# Reading a Nanobody Interface on a Transcriptional Regulator, Replacement by Replacement

A binder for this site faces a mixed surface. Helices and loops meet there, and greasy side chains sit close to acidic and basic ones. A good partner must bury nonpolar surface without stranding a charge, and must answer the target's charges with opposite ones. The target is an XRE family transcriptional regulator from Sphingomonas, possibly one domain of it, and the binder is a nanobody.

Every structure here is a computer model, and every effect is judged from the modelled interface, with no experiment behind it. Numbering is sequential along each chain, not an antibody scheme.

Target sequence: MTAPPRARLVITADMARKNLGAIAAERGITLTSLSALLGRSAAYMQQYVQRGSPKWLDPDDRLLLAKHLQVDERLLGARDPWTPGEG

Starting nanobody, the first parent sequence: QVQLQESGGGLVQAGGSLRLSCAASGRITGFLNIGWYRQAPGKERELVATIFWDGDTKYADSVRGRFTIARDNAKNTVYLQMNSLNPEDTAVYYCNALRLGKSGPGPDDYWGQGTQVTVSS

The predicted pose of the binder on its target:
Amino acid sequence: MTAPPRARLVITADMARKNLGAIAAERGITLTSLSALLGRSAAYMQQYVQRGSPKWLDPDDRLLLAKHLQVDERLLGARDPWTPGEG
Amino acid sequence: QVQLQESGGGLVQAGGSLRLSCAASGRITGFLNIGWYRQAPGKERELVATIFWDGDTKYADSVRGRFTIARDNAKNTVYLQMNSLNPEDTAVYYCNALRLGKSGPGPDDYWGQGTQVTVSS
Repeated sequence: MTAPPRARLVITADMARKNLGAIAAERGITLTSLSALLGRSAAYMQQYVQRGSPKWLDPDDRLLLAKHLQVDERLLGARDPWTPGEG
Repeated sequence: QVQLQESGGGLVQAGGSLRLSCAASGRITGFLNIGWYRQAPGKERELVATIFWDGDTKYADSVRGRFTIARDNAKNTVYLQMNSLNPEDTAVYYCNALRLGKSGPGPDDYWGQGTQVTVSS
């Protein structure tokens, strides 16, 4: 019996940047400090969160942010890996 | 924990309007986003509209200018006003809400059962 397509967590590009902005705001963490964490220009994270530029975070940056913020990387745009053998 | 219940679907002629409702069993003020997806027969589920924690909204290109998402925090309800409907809008519409997980870093995401919208030509 084949299950219907499963509802995986789907995070769009807009959701990913809004999620990052919401988490930072909730915790009182400045976007400038996150830019510094990534070793990027001071405005980098503000441009990402506010303008969506870039559309998606670089995967290494995304992982570093997820570890720093202690959140599931999928909230920041990572995909679940598809596993062989799943229906 | 949180249950979502859609309503307001039905049969409507092209050019008509419908308003969908998504009633939550708990408070909606703590979610990262709440939105609507739709799935037509034989097609992938697609995002239609989202309202974010800060009140911003985003729409699929195919519905921009015709659909409006709004929320009523007091009623724990999110609405999708659908105007100028055409047969391509025929689908089951699902409400979805995303919250940061309480017991860990992972997200909690919730889905309703779906409501059918059928637009006849």

In the starting model, the binder's D54 and D56 form salt bridges with the target's K18. F52 lies against target D14, M15 and K18, W53 covers A22, and the third loop (CDR3) reaches L9, V71, D72 and L75. Each variant below changes the parent sequence current at that point.

## P to E at position 107

P107 sits in CDR3, against target L9, D72 and L75. What does an acidic side chain do there?

Result: Computed binding goes down clearly, and the parent sequence stays. The model offers no reliable placement for E107. A likely reason is that a negative charge suits neither the nonpolar L9 and L75 nor the acidic D72.

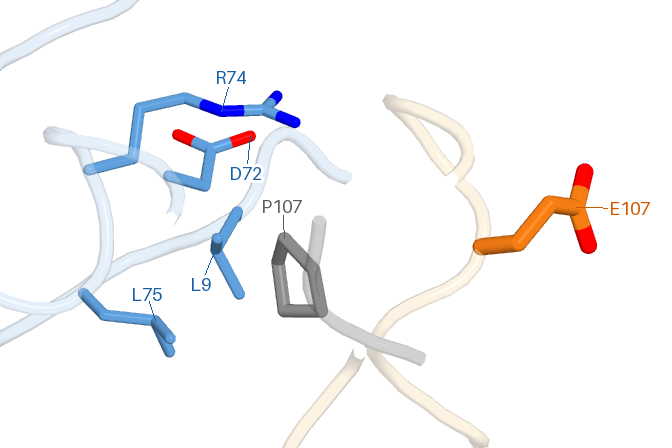
P107E, with the old side chain gray, the new one orange and target residues L9, D72, R74 and L75 blue; the variant is laid onto the earlier pose. Throughout, dashed lines are the polar contacts of just the one model drawn; some don't hold up in repeat predictions, and the text doesn't count them.

## L to Y at position 32

L32, in CDR1, makes only light contact with target N19, A22 and L75. How does a larger, aromatic side chain fare?

Result: This is a far poorer predicted binder, so L32 is kept. Y32 has no dependable position in the model. Perhaps the bulkier, more polar side chain is hard to accommodate beside A22 and L75.

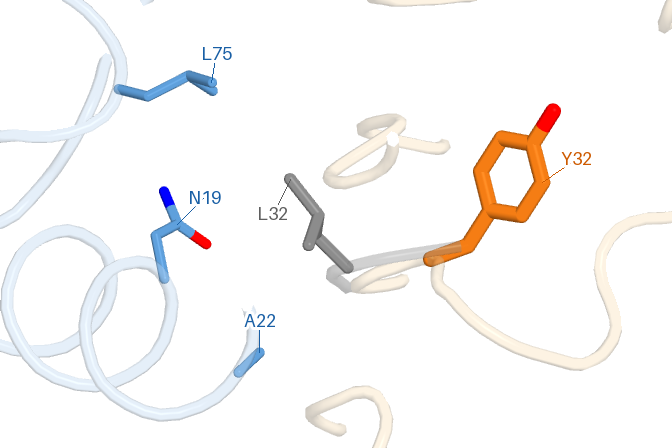
L32Y beside target N19, A22 and L75, laid onto the earlier pose.

## L to V at position 100

L100 is a CDR3 residue that grazes target E26, R27, V71 and L75. What follows from trimming it to a smaller nonpolar side chain?

Result: Predicted affinity increases clearly, and V100 joins the parent sequence. V100 now packs against I23 and L75. The smaller side chain probably fits better here while staying nonpolar, as these neighbors require.

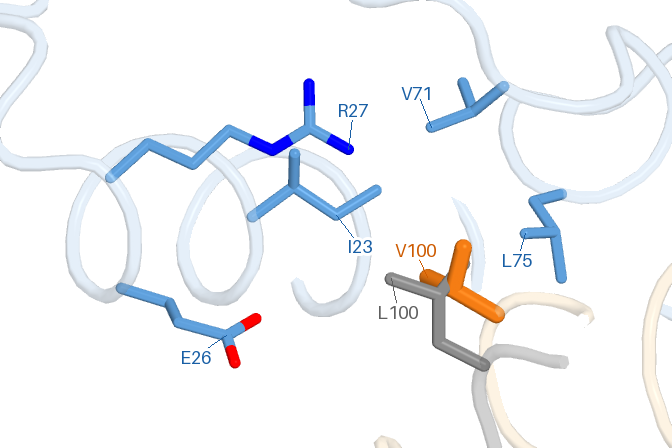
L100V near target I23, E26, R27, V71 and L75.

## N to F at position 33

N33, in CDR1, lightly touches target M15 and N19. Does a large aromatic ring make more of this spot?

Result: Computed binding falls sharply, and N33 remains. The model finds no trustworthy pose for F33. The contacts do not explain this, since a nonpolar ring could in principle suit M15.

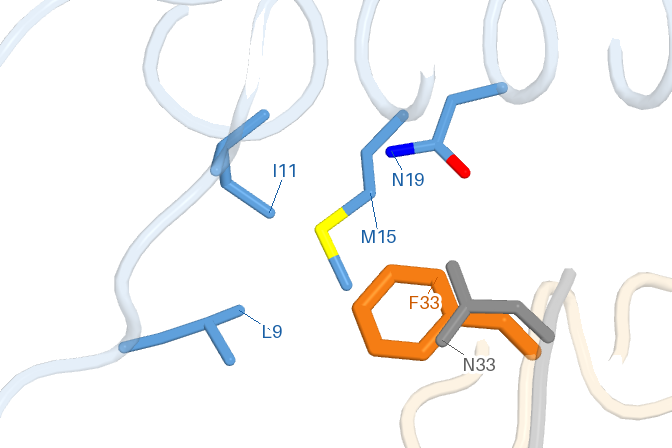
N33F with target L9, I11, M15 and N19.

## D to S at position 54

D54, in CDR2, holds a salt bridge with the target's K18. What if the side chain is still polar but carries no charge?

Result: The variant is a much poorer predicted binder, and D54 stays. S54 is not placed with any confidence. The plainest inference is that a neutral serine cannot replace the acid's attraction to the basic K18.

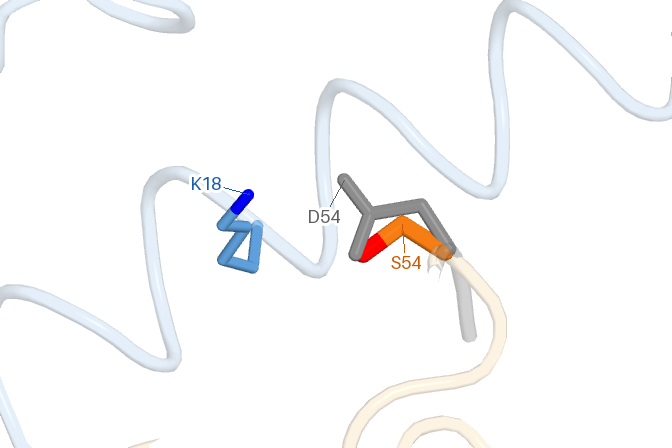
D54S facing target K18, laid onto the earlier pose.

## L to V at position 98

L98 lies in CDR3 and packs against target L75. Is a shorter nonpolar side chain enough?

Result: Predicted affinity decreases by a large margin, so L98 is retained. No firm pose emerges for V98. Because polarity hardly changes, the lost size and reach may be what matters.

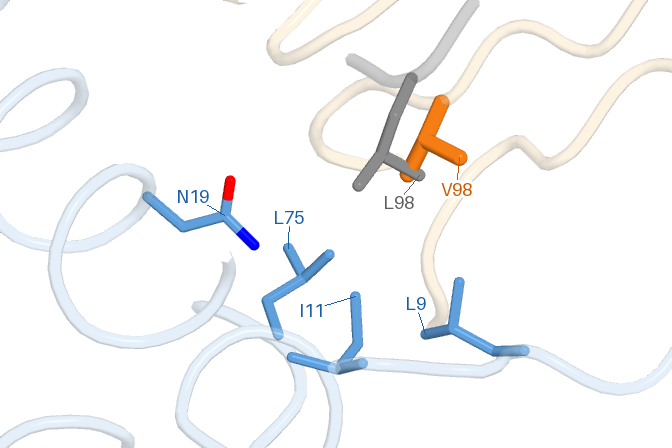
L98V with target L9, I11, N19 and L75.

## N to R at position 96

N96, in CDR3, has no steady contact with the target. What does a long, positively charged side chain find?

Result: Computed binding stays about level, and the parent sequence is unchanged. R96 packs on target V10 and its side chain hydrogen-bonds to V10's backbone, while N33 gains a hydrogen bond to N19. V100, however, loses its packing on L75, which may offset those gains.

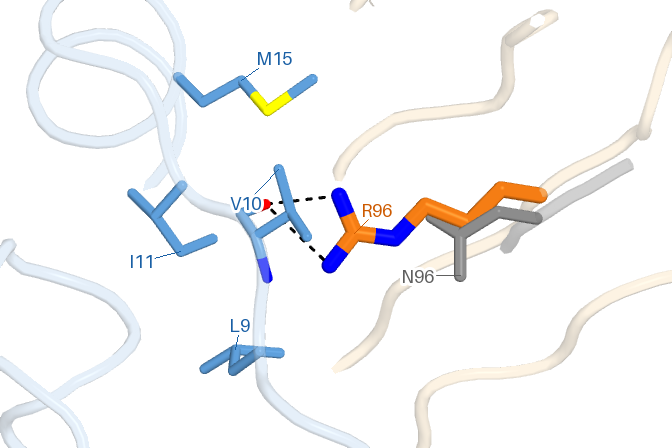
N96R near target L9, V10, I11 and M15.

## L to N at position 32

L32 now packs on target N19 and L75. Can a polar amide take its place?

Result: This is a far poorer predicted binder, and L32 stays. The model cannot settle N32 into a credible pose. Asparagine gives up nonpolar surface that L75 would be expected to favor.

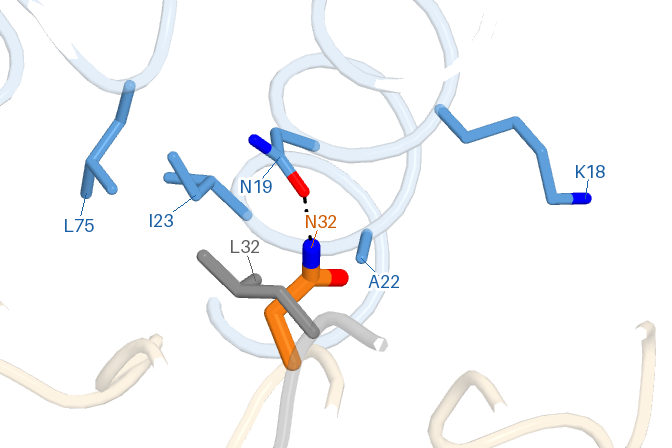
L32N with target K18, N19, A22, I23 and L75.

## N to Y at position 33 with T to I at position 50

N33 grazes target M15 and N19, and T50, in CDR2, also touches M15 lightly. How does this pair of larger side chains perform?

Result: Computed binding drops steeply, and neither replacement is kept. Neither Y33 nor I50 has a reliable pose. Added bulk around M15 may be poorly tolerated, but the two effects cannot be separated.

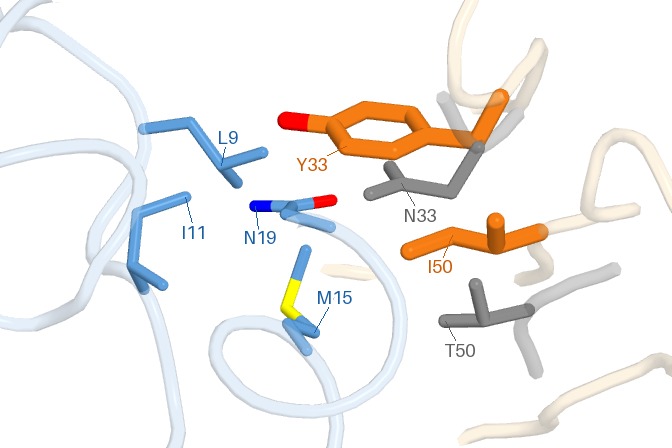
N33Y and T50I near target L9, I11, M15 and N19.

## N to F at position 33 with P to Y at position 107

N33 brushes target M15 and N19, while P107 packs on L9, D72 and L75. What happens when both become aromatic together?

Result: Predicted affinity increases clearly, and both replacements enter the parent sequence. F33 packs on I11, M15 and N19, Y107 packs on R74 and L75, and L98 gains contact with L9. The two rings add nonpolar surface. F33 without Y107 scored far worse, so the gain is not F33's alone, but Y107 is untested by itself.

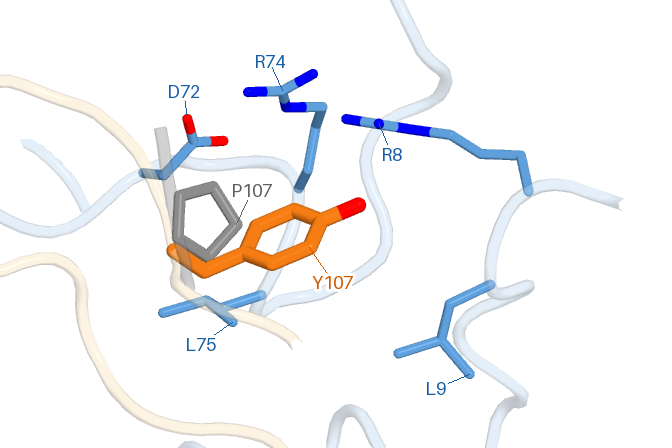
P107Y with target R8, L9, D72, R74 and L75.

## G to R at position 30

G30 is in CDR1 and has no steady contact with the target. Does a long basic side chain reach anything?

Result: Predicted affinity is essentially unchanged, so G30 remains. R30 finds no steady partner either, although F33 picks up packing on L9. The new charge probably lies too far from the target to matter.

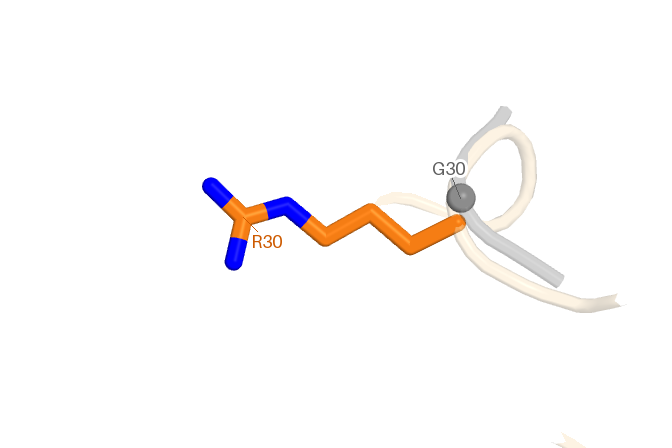
G30R, where no target residue lies close enough to be drawn.

## N to G at position 96 with Y to F at position 107

N96 lightly touches target L9, and Y107 packs on R74 and L75. What is the effect of removing one side chain and stripping the hydroxyl from the other?

Result: This is a clearly poorer predicted binder, and the parent sequence holds. G96 touches nothing steadily, whereas F107 packs on D72, R74 and L75 and D109 gains L9. The listed contacts do not account for the loss, and neither replacement can be singled out.

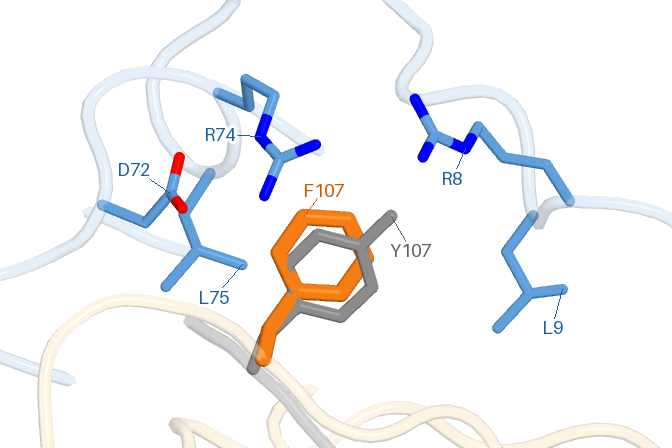
Y107F with target R8, L9, D72, R74 and L75.

## N to R at position 96, in the new parent sequence

The earlier replacement returns, now alongside F33 and Y107. N96 only grazes target L9. Does the changed setting alter the answer?

Result: Computed binding goes up clearly, and R96 is carried forward. Its side chain again hydrogen-bonds to the backbone of V10. W53 also packs on E26, P105 on V71 and D109 on L9. The hydrogen bond likely helps, and this time no contact is lost in exchange.

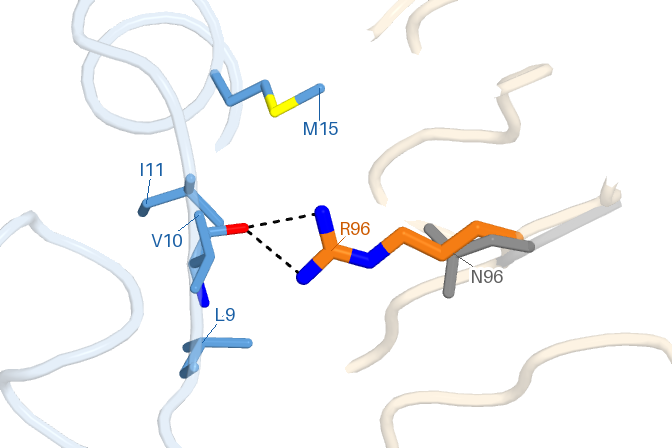
N96R in the later parent sequence, with target L9, V10, I11 and M15.

## L to I at position 32

L32 packs on target N19, I23 and L75. Isoleucine is equally nonpolar and has the same number of atoms, so does it serve as well?

Result: Predicted affinity decreases greatly, and L32 stays. I32 gets no confident placement. With size and polarity matched, the difference in branching is the likeliest cause, which suggests that shape matters here.

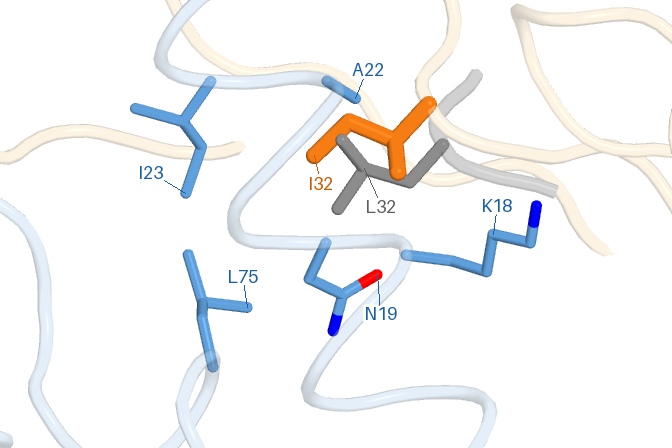
L32I with target K18, N19, A22, I23 and L75.

## D to T at position 109

D109, late in CDR3, packs on target L9. What does a neutral, still polar side chain do?

Result: This is a far poorer predicted binder, so D109 remains. T109 loses L9. W53 leaves E26 but gains packing on K18 and G21 and a hydrogen bond to K18's backbone, without making up the deficit. The missing negative charge may matter, though the contacts show no partner for it.

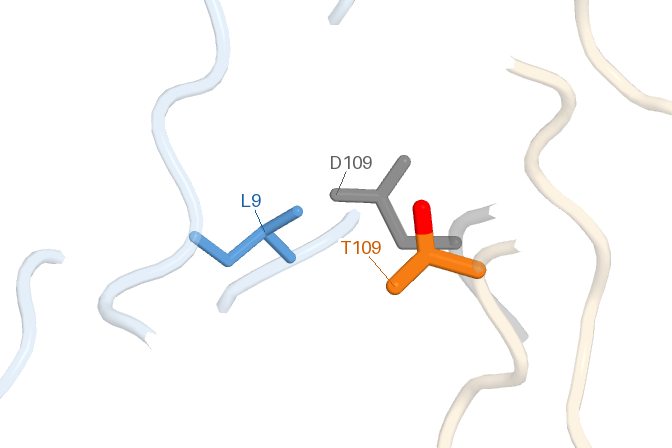
D109T beside target L9.

## G to H at position 106

G106, in CDR3, lightly touches target D72 and L75. Is there room for a ring?

Result: Computed binding falls heavily, and G106 is kept. H106 only grazes L75, and the whole pose shifts. L32 trades N19 and L75 for K18, F33 loses I11, and W53 gains contacts with K18 and G21. Histidine's added bulk probably forces the rearrangement.

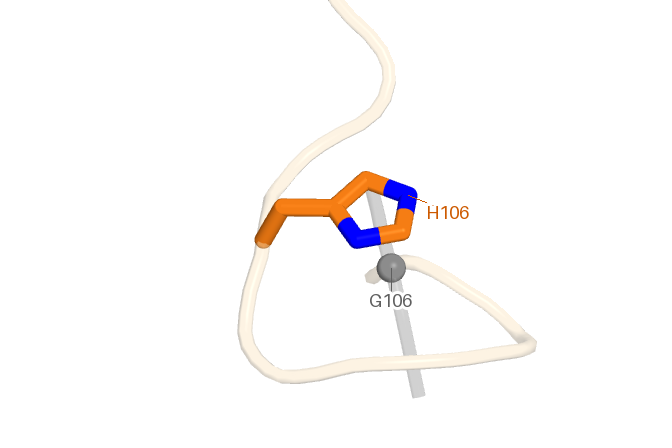
G106H, with the old binder laid onto the new pose and no target residue close enough to be drawn.

## D to E at position 54 with L to I at position 98

D54 bridges to target K18, and L98 packs on L9 and L75. Do these close chemical relatives behave like the originals?

Result: Predicted affinity decreases clearly, and neither replacement is kept. E54 has no steady contact, I98 keeps only L9, and the pose shifts. R96 moves to the backbone of A7, while F33 and L47 both lose M15. Matching charge and polarity evidently do not suffice, but the pair cannot be untangled.

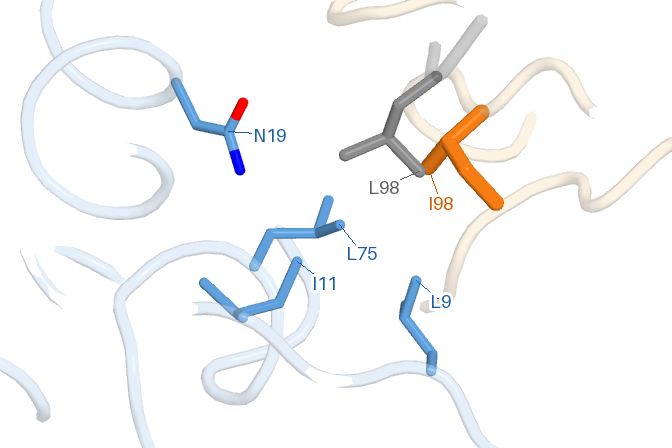
L98I with target L9, I11, N19 and L75.

## D to F at position 109

D109 packs on target L9, a nonpolar neighbor. Would a nonpolar ring be a better match?

Result: The variant is a much poorer predicted binder, so D109 stays. F109 has no believable pose. Like T109, it lacks the acid's charge, and it is also far bulkier; either could contribute.

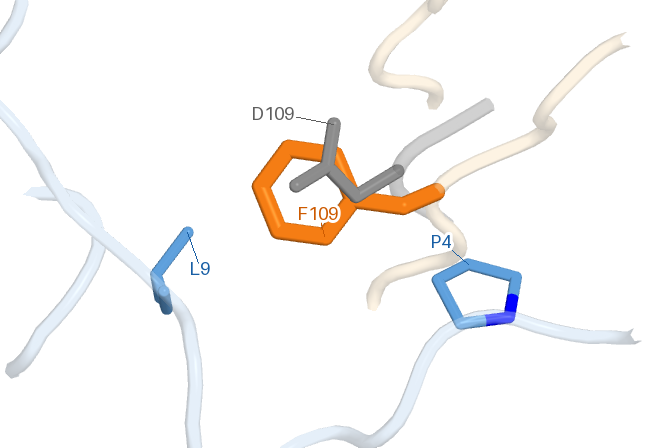
D109F near target P4 and L9.

## R to E at position 96 with Y to L at position 107

R96 hydrogen-bonds to the backbone of target V10, and Y107 packs on L9, D72, R74 and L75. What comes of reversing the charge and giving up the aromatic ring?

Result: Computed binding drops sharply, and the parent sequence stands. Neither new side chain is placed reliably. E96 is shorter and oppositely charged, and L107 lacks the ring, but their shares of the loss are unknown.

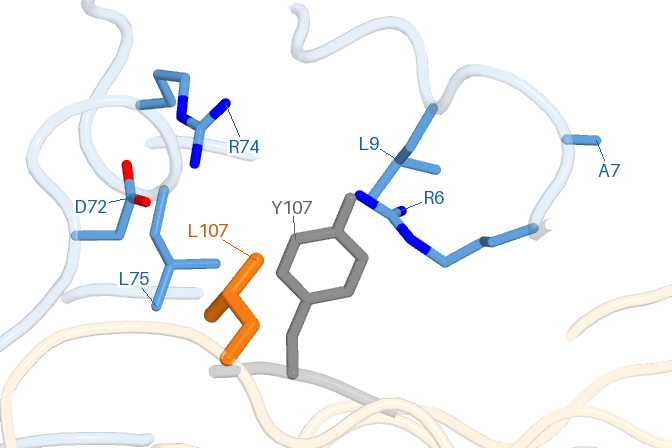
Y107L with target R6, A7, L9, D72, R74 and L75.

## The best sequence

The best design carries V100, F33, Y107 and R96, and is a far better predicted binder than the starting nanobody.

Final nanobody sequence: QVQLQESGGGLVQAGGSLRLSCAASGRITGFLFIGWYRQAPGKERELVATIFWDGDTKYADSVRGRFTIARDNAKNTVYLQMNSLNPEDTAVYYCRALRVGKSGPGYDDYWGQGTQVTVSS

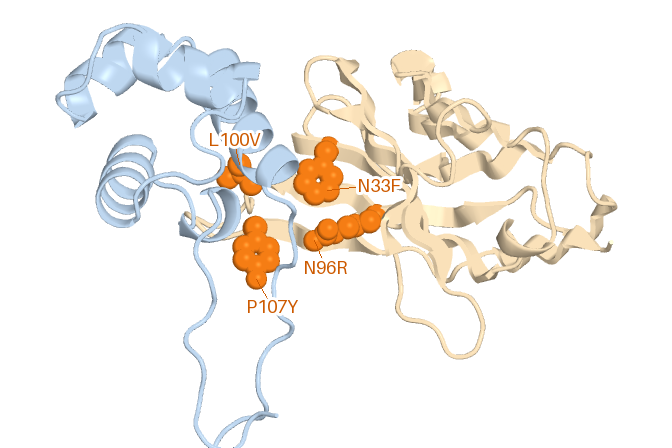
The whole final complex, target pale blue and binder pale orange, with the side chains that differ from the start as orange spheres.

## What this target wants from a binder

The predictions favor a nonpolar core with precise shapes. Leucine is preferred at 32, where Y, N and I all fare far worse, and at 98, where V fares far worse and I, tested only beside E54, also loses. A smaller valine suits 100, near I23 and V71.

Aromatic side chains are favored at 33 and 107 as a pair: F33 packs on I11 and M15, and Y107 on L9, D72, R74 and L75. F33 fails beside P107, so the predictions advise against adding it alone. Acid at 107 looks unfavorable.

Charge needs equal care. D54 appears to be the right match for K18, since serine loses heavily and glutamate, in a paired test, loses the contact. D56 also bridges to K18, and K58 to D14, though neither was varied. Arginine at 96 is favored for its hydrogen bond to V10's backbone, with a benefit that depends on the surrounding sequence. Aspartate at 109 is best left alone, even though its contact with L9 does not explain why, and glycine at 106 is best kept free of bulk.